# Substitutions in a nanobody against a Chloroflexota DUF86 protein

Target, a DUF86 domain-containing protein from Chloroflexota: MPGRDWRFRLDHIVEAIDYILGYTQGLTFEQFCQNSMAVHATIHNFEIVGEAARNVPQALKDQHPEVPWQDMIDMRNVVAHHYFGIELTIIWRTIQNNLPPLAIQIRDILDSHDDV

Starting nanobody (VHH): QVQLQESGGGLVQAGGSLRLSCAASGTISNFFLSGWYRQAPGKERELVAGITKGGSTAYADSVKSRFTISRDNAKNTVYLQMNSLKPEDTAVYYCAALSFLDIDEDYWGQGTQVTVSS

The site is mostly helical. In the starting design, CDR3 sets F100 among target P68, M72 and L102, while its backbone and D106 engage target R93. CDR1, CDR2 and part of the framework gather around target P101. Numbering runs sequentially along each chain and follows no antibody scheme. All structures and outcomes here are computed, not measured.

## Trial 1: K53R+A58S+L101I

Binder K53 touches target E66, A58 meets target P101, and L101 lies against target D71, D74 and M75. Judged against the starting design, these substitutions diminish predicted binding. The variant cannot be placed reliably on the target, and no single substitution can be blamed.

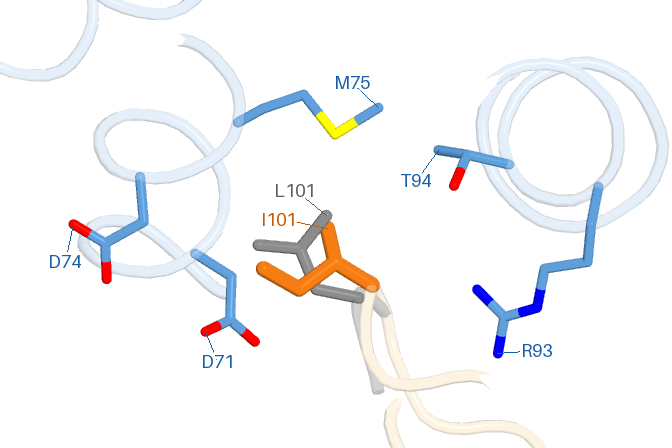
L101I, with the old side chain in gray, the new one in orange, and target residues including D71, D74 and M75 in blue. Each close-up shows one of several predicted models, with close polar atoms joined by dashes; the text goes by what most predictions agree on, which may be fewer bonds.

## Trial 2: S56F+S99G

Binder S56 touches target Q105 and hydrogen-bonds to D108, while binder S99 hydrogen-bonds to target R93 and N98. With both replaced, binding would probably be severely compromised. The resulting pose is uncertain. Glycine removes the hydroxyl that bonds to R93 and may loosen CDR3, though the bulky phenylalanine could also contribute.

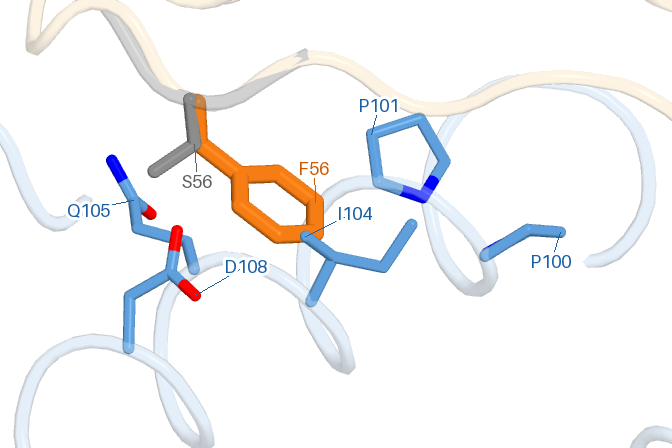
S56F, overlaid on the earlier design's pose, near target I104, Q105 and D108.

## Trial 3: L98F

L98, early in CDR3, rests against target N97. Per the model, L98F probably impairs recognition severely. No dependable pose emerges, but a rigid ring may be too large for the space leucine occupies.

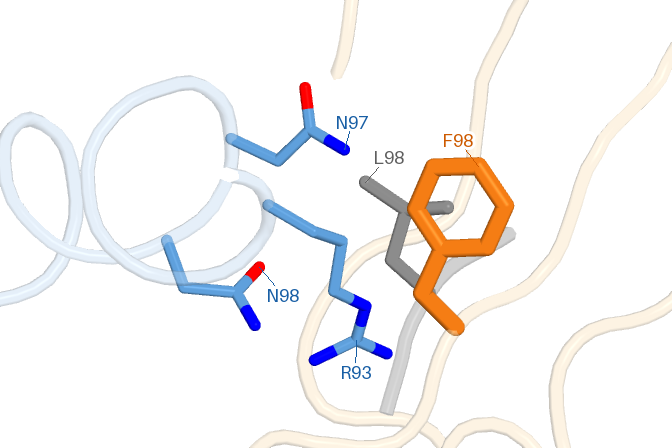
L98F beside target R93, N97 and N98.

## Trial 4: L33V+F100T+D102L

Binder L33 touches target P101, and D102 grazes target R93. F100 fills a pocket formed by target P68, D71, M72, T94, N98 and L102. Next to the starting design, this variant is predicted to bind far worse. Its contacts are unresolved. Threonine probably underfills the pocket, although the other substitutions may share the blame.

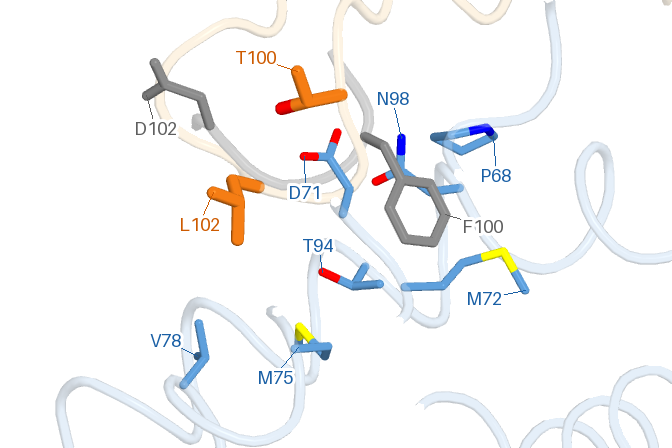
F100T+D102L with target P68, M72, M75 and V78.

## Trial 5: N30D+F32W+S99D

In CDR1, N30 makes no lasting contact and F32 lies against target P68, N98, P101 and L102. Binder S99 bonds to target R93 and N98. Relative to the starting design, predicted binding improves greatly, and all three substitutions are carried forward.

W32 keeps the phenylalanine's contacts and adds hydrogen bonds to target Q105 and the E66 backbone. D99 retains only the backbone bond to R93 and sits near the like charge of target D71. D30 stays free, and binder Y37, K53 and A58 lose some packing. Tryptophan's larger ring and hydrogen bonding offer a plausible explanation, but its effect is not isolated.

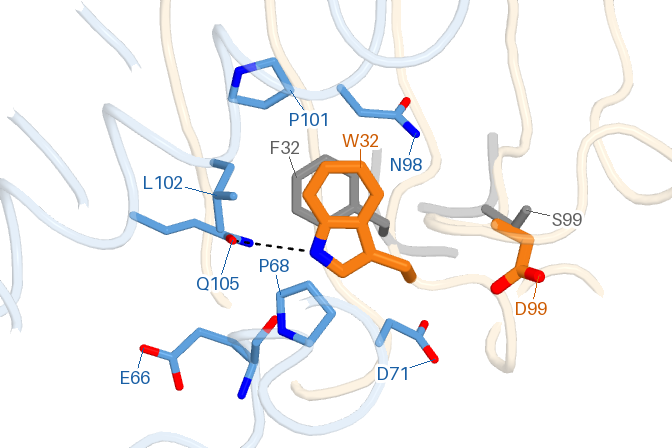
F32W+S99D with target E66, P68, D71, P101 and Q105.

## Trial 6: F100L+L101A

Binder F100 occupies the pocket, and L101 covers target D71, D74 and M75. Judged against the best design so far, the pair greatly diminishes predicted binding. The variant has no trustworthy placement. Shrinking both neighbors probably removes too much hydrophobic surface from CDR3.

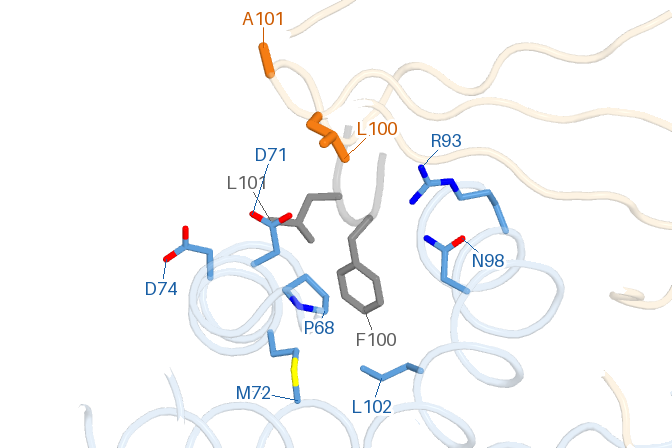
F100L+L101A, overlaid on the earlier design's pose, with target P68, D71, M72 and D74.

## Trial 7: S56R+F100Y+D102E

Binder S56 now touches target E66, F100 sits in the pocket, and D102 skims target R93. If these substitutions were made, binding would probably suffer badly.

R56 forms a salt bridge with target D108, and E102 stays peripheral. Y100 loses target M72 and T94 and the backbone bond to N98, suggesting that the pocket accommodates the added hydroxyl poorly.

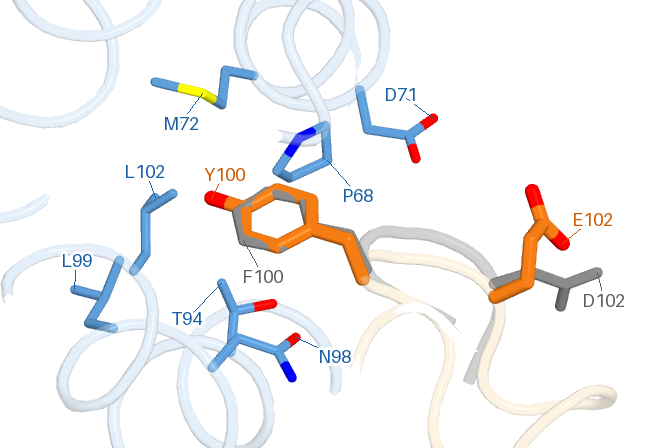
F100Y+D102E with target P68, M72, T94 and N98.

## Trial 8: S34N+I103P

Binder S34 has no stable target contact, and I103 leans on target R93. Per the model, the pair probably enhances recognition, and both substitutions are kept.

P103 touches target I90 as well as R93, while N34 stays off the target. Binder W32 loses its bond to target E66, and S56 draws away from it. Proline may help by extending the packing and stiffening CDR3, though an indirect effect of N34 is possible.

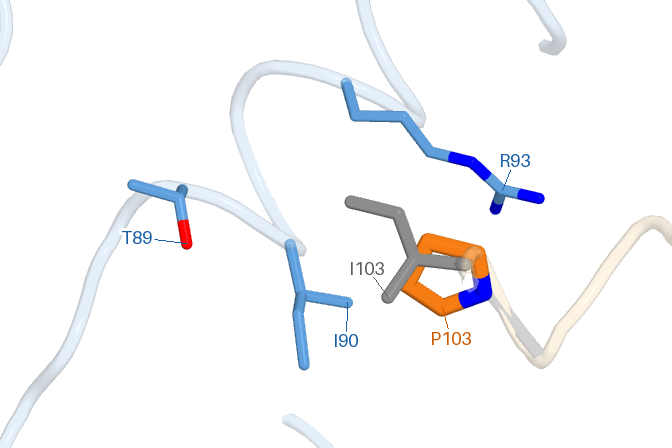
I103P beside target T89, I90 and R93.

## Trial 9: T57N+L98M+F100V

Binder T57 only brushes target D108, and L98 lightly touches target N97 and N98, whereas F100 fills the pocket. Next to the best design so far, this variant is expected to bind far worse. Its pose is unclear. Valine is probably too short to replace the ring, but the three effects cannot be separated.

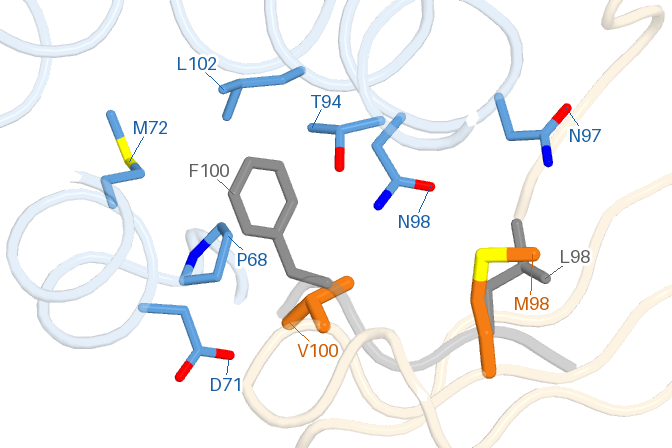
L98M+F100V, overlaid on the earlier design's pose, with target P68, M72, N97 and N98.

## Trial 10: D106S

D106 in CDR3 forms a salt bridge with target R93. With serine here, predicted binding deteriorates sharply from the best design so far.

S106 makes no steady contact, and the backbone bonds from binder D99 and F100 to R93 also disappear. The aspartate probably holds the arginine in position for the rest of the loop.

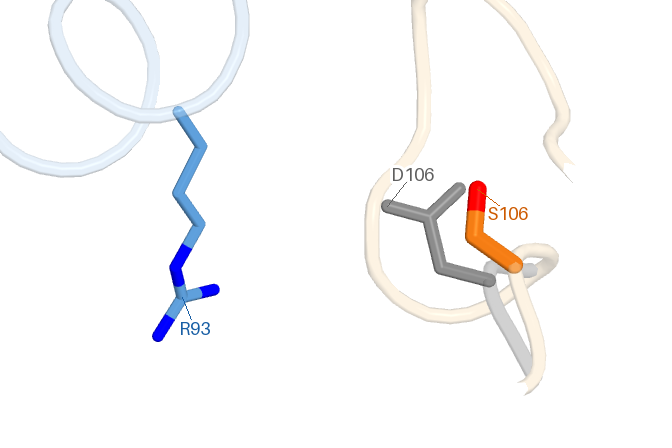
D106S and target R93.

## Trial 11: S56R

S56 in CDR2 makes only glancing contact with target E66. Judged against the best design so far, S56R leaves predicted binding about the same, and it is not kept.

R56 forms a salt bridge with E66, and binder W32 regains its bond to that residue's backbone. At the interface edge, the cost of desolvating and ordering an arginine may cancel the gain.

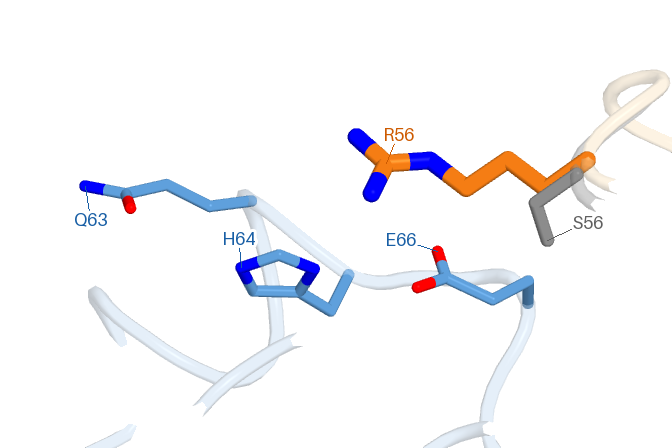
S56R near target Q63, H64 and E66.

## Trial 12: P103F

Binder P103 sits against target I90 and R93. If it became phenylalanine, binding would probably be compromised.

F103 keeps I90 and reaches target V78 but leaves R93. Both isoleucine and proline touch that arginine, so the contact may matter more than extra hydrophobic reach.

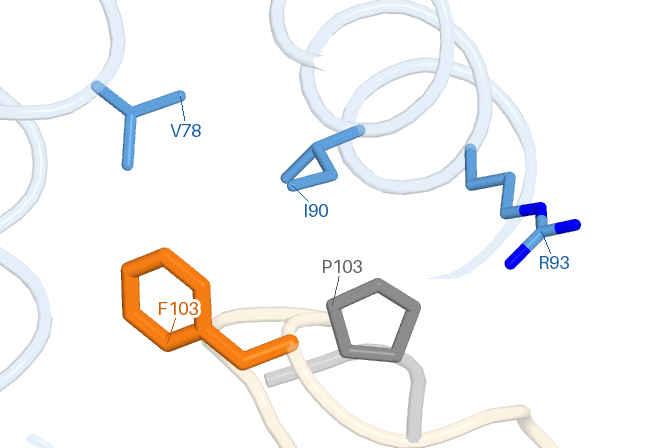
P103F with target V78, I90 and R93.

## Trial 13: L33V

L33 in CDR1 contacts target P101. Per the model, L33V probably impairs recognition severely. No reliable pose shows why, but the shorter, beta-branched valine may miss the proline or distort CDR1. This substitution could also account for some of the loss in trial 4.

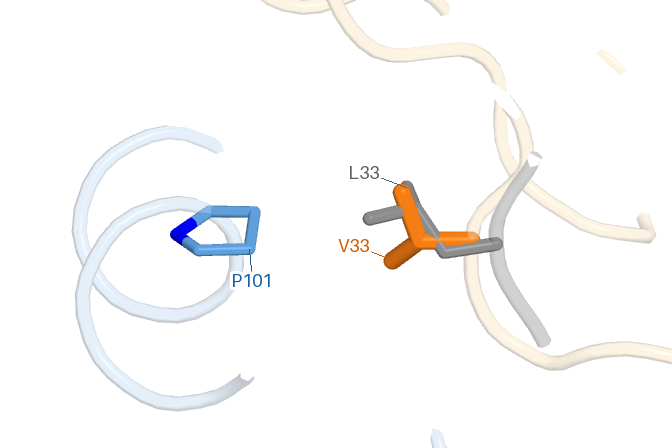
L33V and target P101.

## Trial 14: W32L

Binder W32 spans target P68, N98, P101 and L102 and hydrogen-bonds to Q105. Next to the best design so far, the W32L variant is predicted to bind far worse. Its placement is uncertain. Leucine lacks the flat aromatic face shared by phenylalanine and tryptophan, which this patch appears to need.

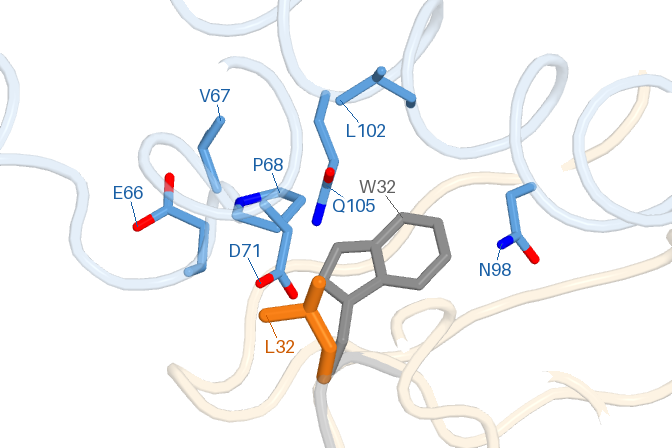
W32L, overlaid on the earlier design's pose, with target P68, N98, L102 and Q105.

## Trial 15: S56Y+L101T+D102R

Binder S56 and D102 graze target E66 and R93 respectively, while L101 covers target D71, D74 and M75. Relative to the best design so far, predicted binding deteriorates greatly. The new contacts cannot be established. Threonine may cover M75 poorly, and R102 may repel target R93.

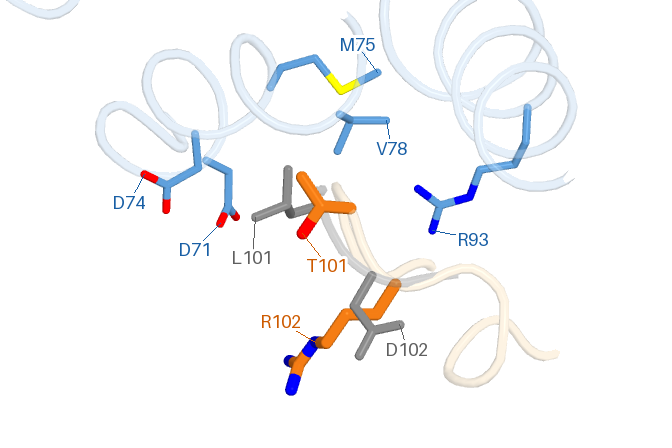
L101T+D102R with target D71, D74, M75 and R93.

## Trial 16: F100L

Binder F100 contacts target P68, D71, M72, N98 and L102. Judged against the best design so far, F100L greatly diminishes predicted binding.

L100 picks up target M75 but loses M72 and L102. Hydrophobicity alone seems insufficient: the pocket probably needs the length and shape of the phenyl ring.

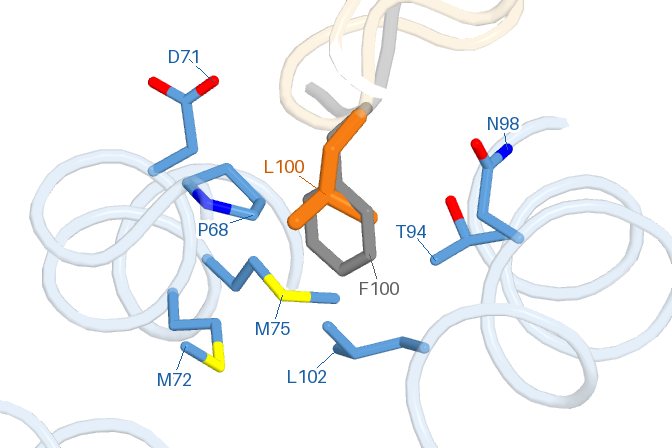
F100L among target P68, M72, M75 and L102.

## Trial 17: F100I+P103K

Binder F100 holds the pocket, and P103 meets target I90 and R93. With both replaced, binding would probably be much weaker.

Like leucine, I100 trades target M72 and L102 for M75. K103 keeps I90 and bonds to R93 through its backbone, while binder D99 loses its own bond there. An underfilled pocket is a likely cause, perhaps compounded by positive charge near the arginine.

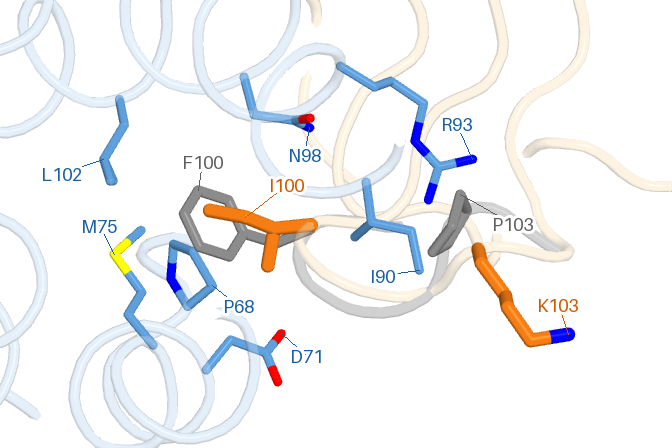
F100I+P103K with target P68, M75, I90 and R93.

## Trial 18: T52F

T52 in CDR2 lies against target E66. Per the model, T52F probably enhances recognition, and it is carried forward.

F52 instead rests on target P101 and Q105. Aromatic rings pack well against proline, so it likely extends the nonpolar cover that binder W32, L33 and L47 give P101.

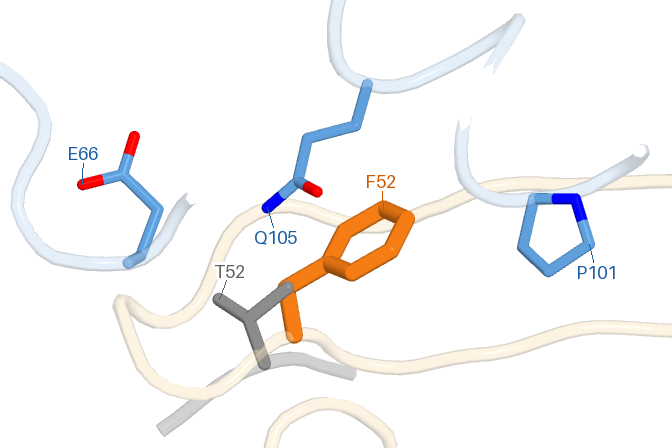
T52F with target E66, P101 and Q105.

## Trial 19: D102E

Binder D102 has only marginal contact with target R93. Relative to the best design so far, predicted binding stays essentially unchanged, and aspartate is retained.

E102 gains a backbone bond to R93 without evident benefit. Since D102E and S56R are each about neutral alone, albeit in later designs, F100Y is the likeliest cause of the loss in trial 7.

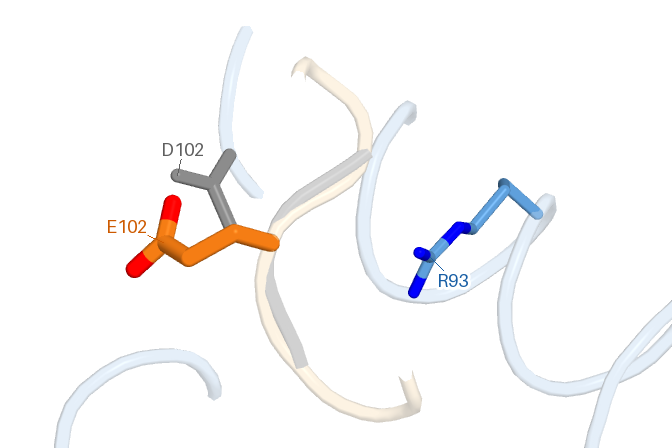
D102E and target R93.

## The final design

The best design carries N30D+F32W+S34N+T52F+S99D+I103P. It is predicted to bind far better than the start, with a confidently modelled interface.

Final sequence: QVQLQESGGGLVQAGGSLRLSCAASGTISDFWLNGWYRQAPGKERELVAGIFKGGSTAYADSVKSRFTISRDNAKNTVYLQMNSLKPEDTAVYYCAALDFLDPDEDYWGQGTQVTVSS

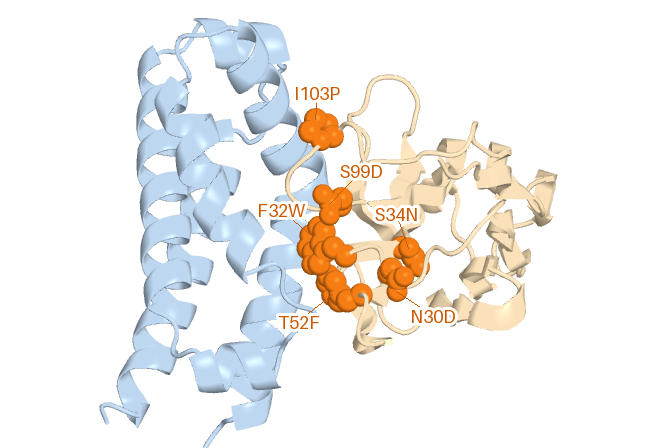
The final complex, with the target in pale blue, the binder in pale orange, and side chains that differ from the start as orange spheres.

## What this target wants from a binder

The predictions favor aromatic rings over the surface around target P68, P101 and L102. Binder position 100 needs phenylalanine, which reaches both target M72 and L102. Tryptophan suits position 32, where it also bonds to target Q105, and phenylalanine at 52 joins leucine at 33 over target P101.

Target R93 is the polar anchor. The predictions favor aspartate at binder 106 to pair with it, a CDR3 backbone positioned to accept its hydrogen bonds, and a compact residue such as proline at 103. Leucine is best retained at binder 98 and 101, though 101 is only tested in combinations.

Avoid aliphatic or polar replacements at binder 100, shorter side chains at 32 or 33, a bulky ring at 98 or 103, and loss of the charge at 106. Arginine at 56 and glutamate at 102 are tolerated but bring no predicted gain.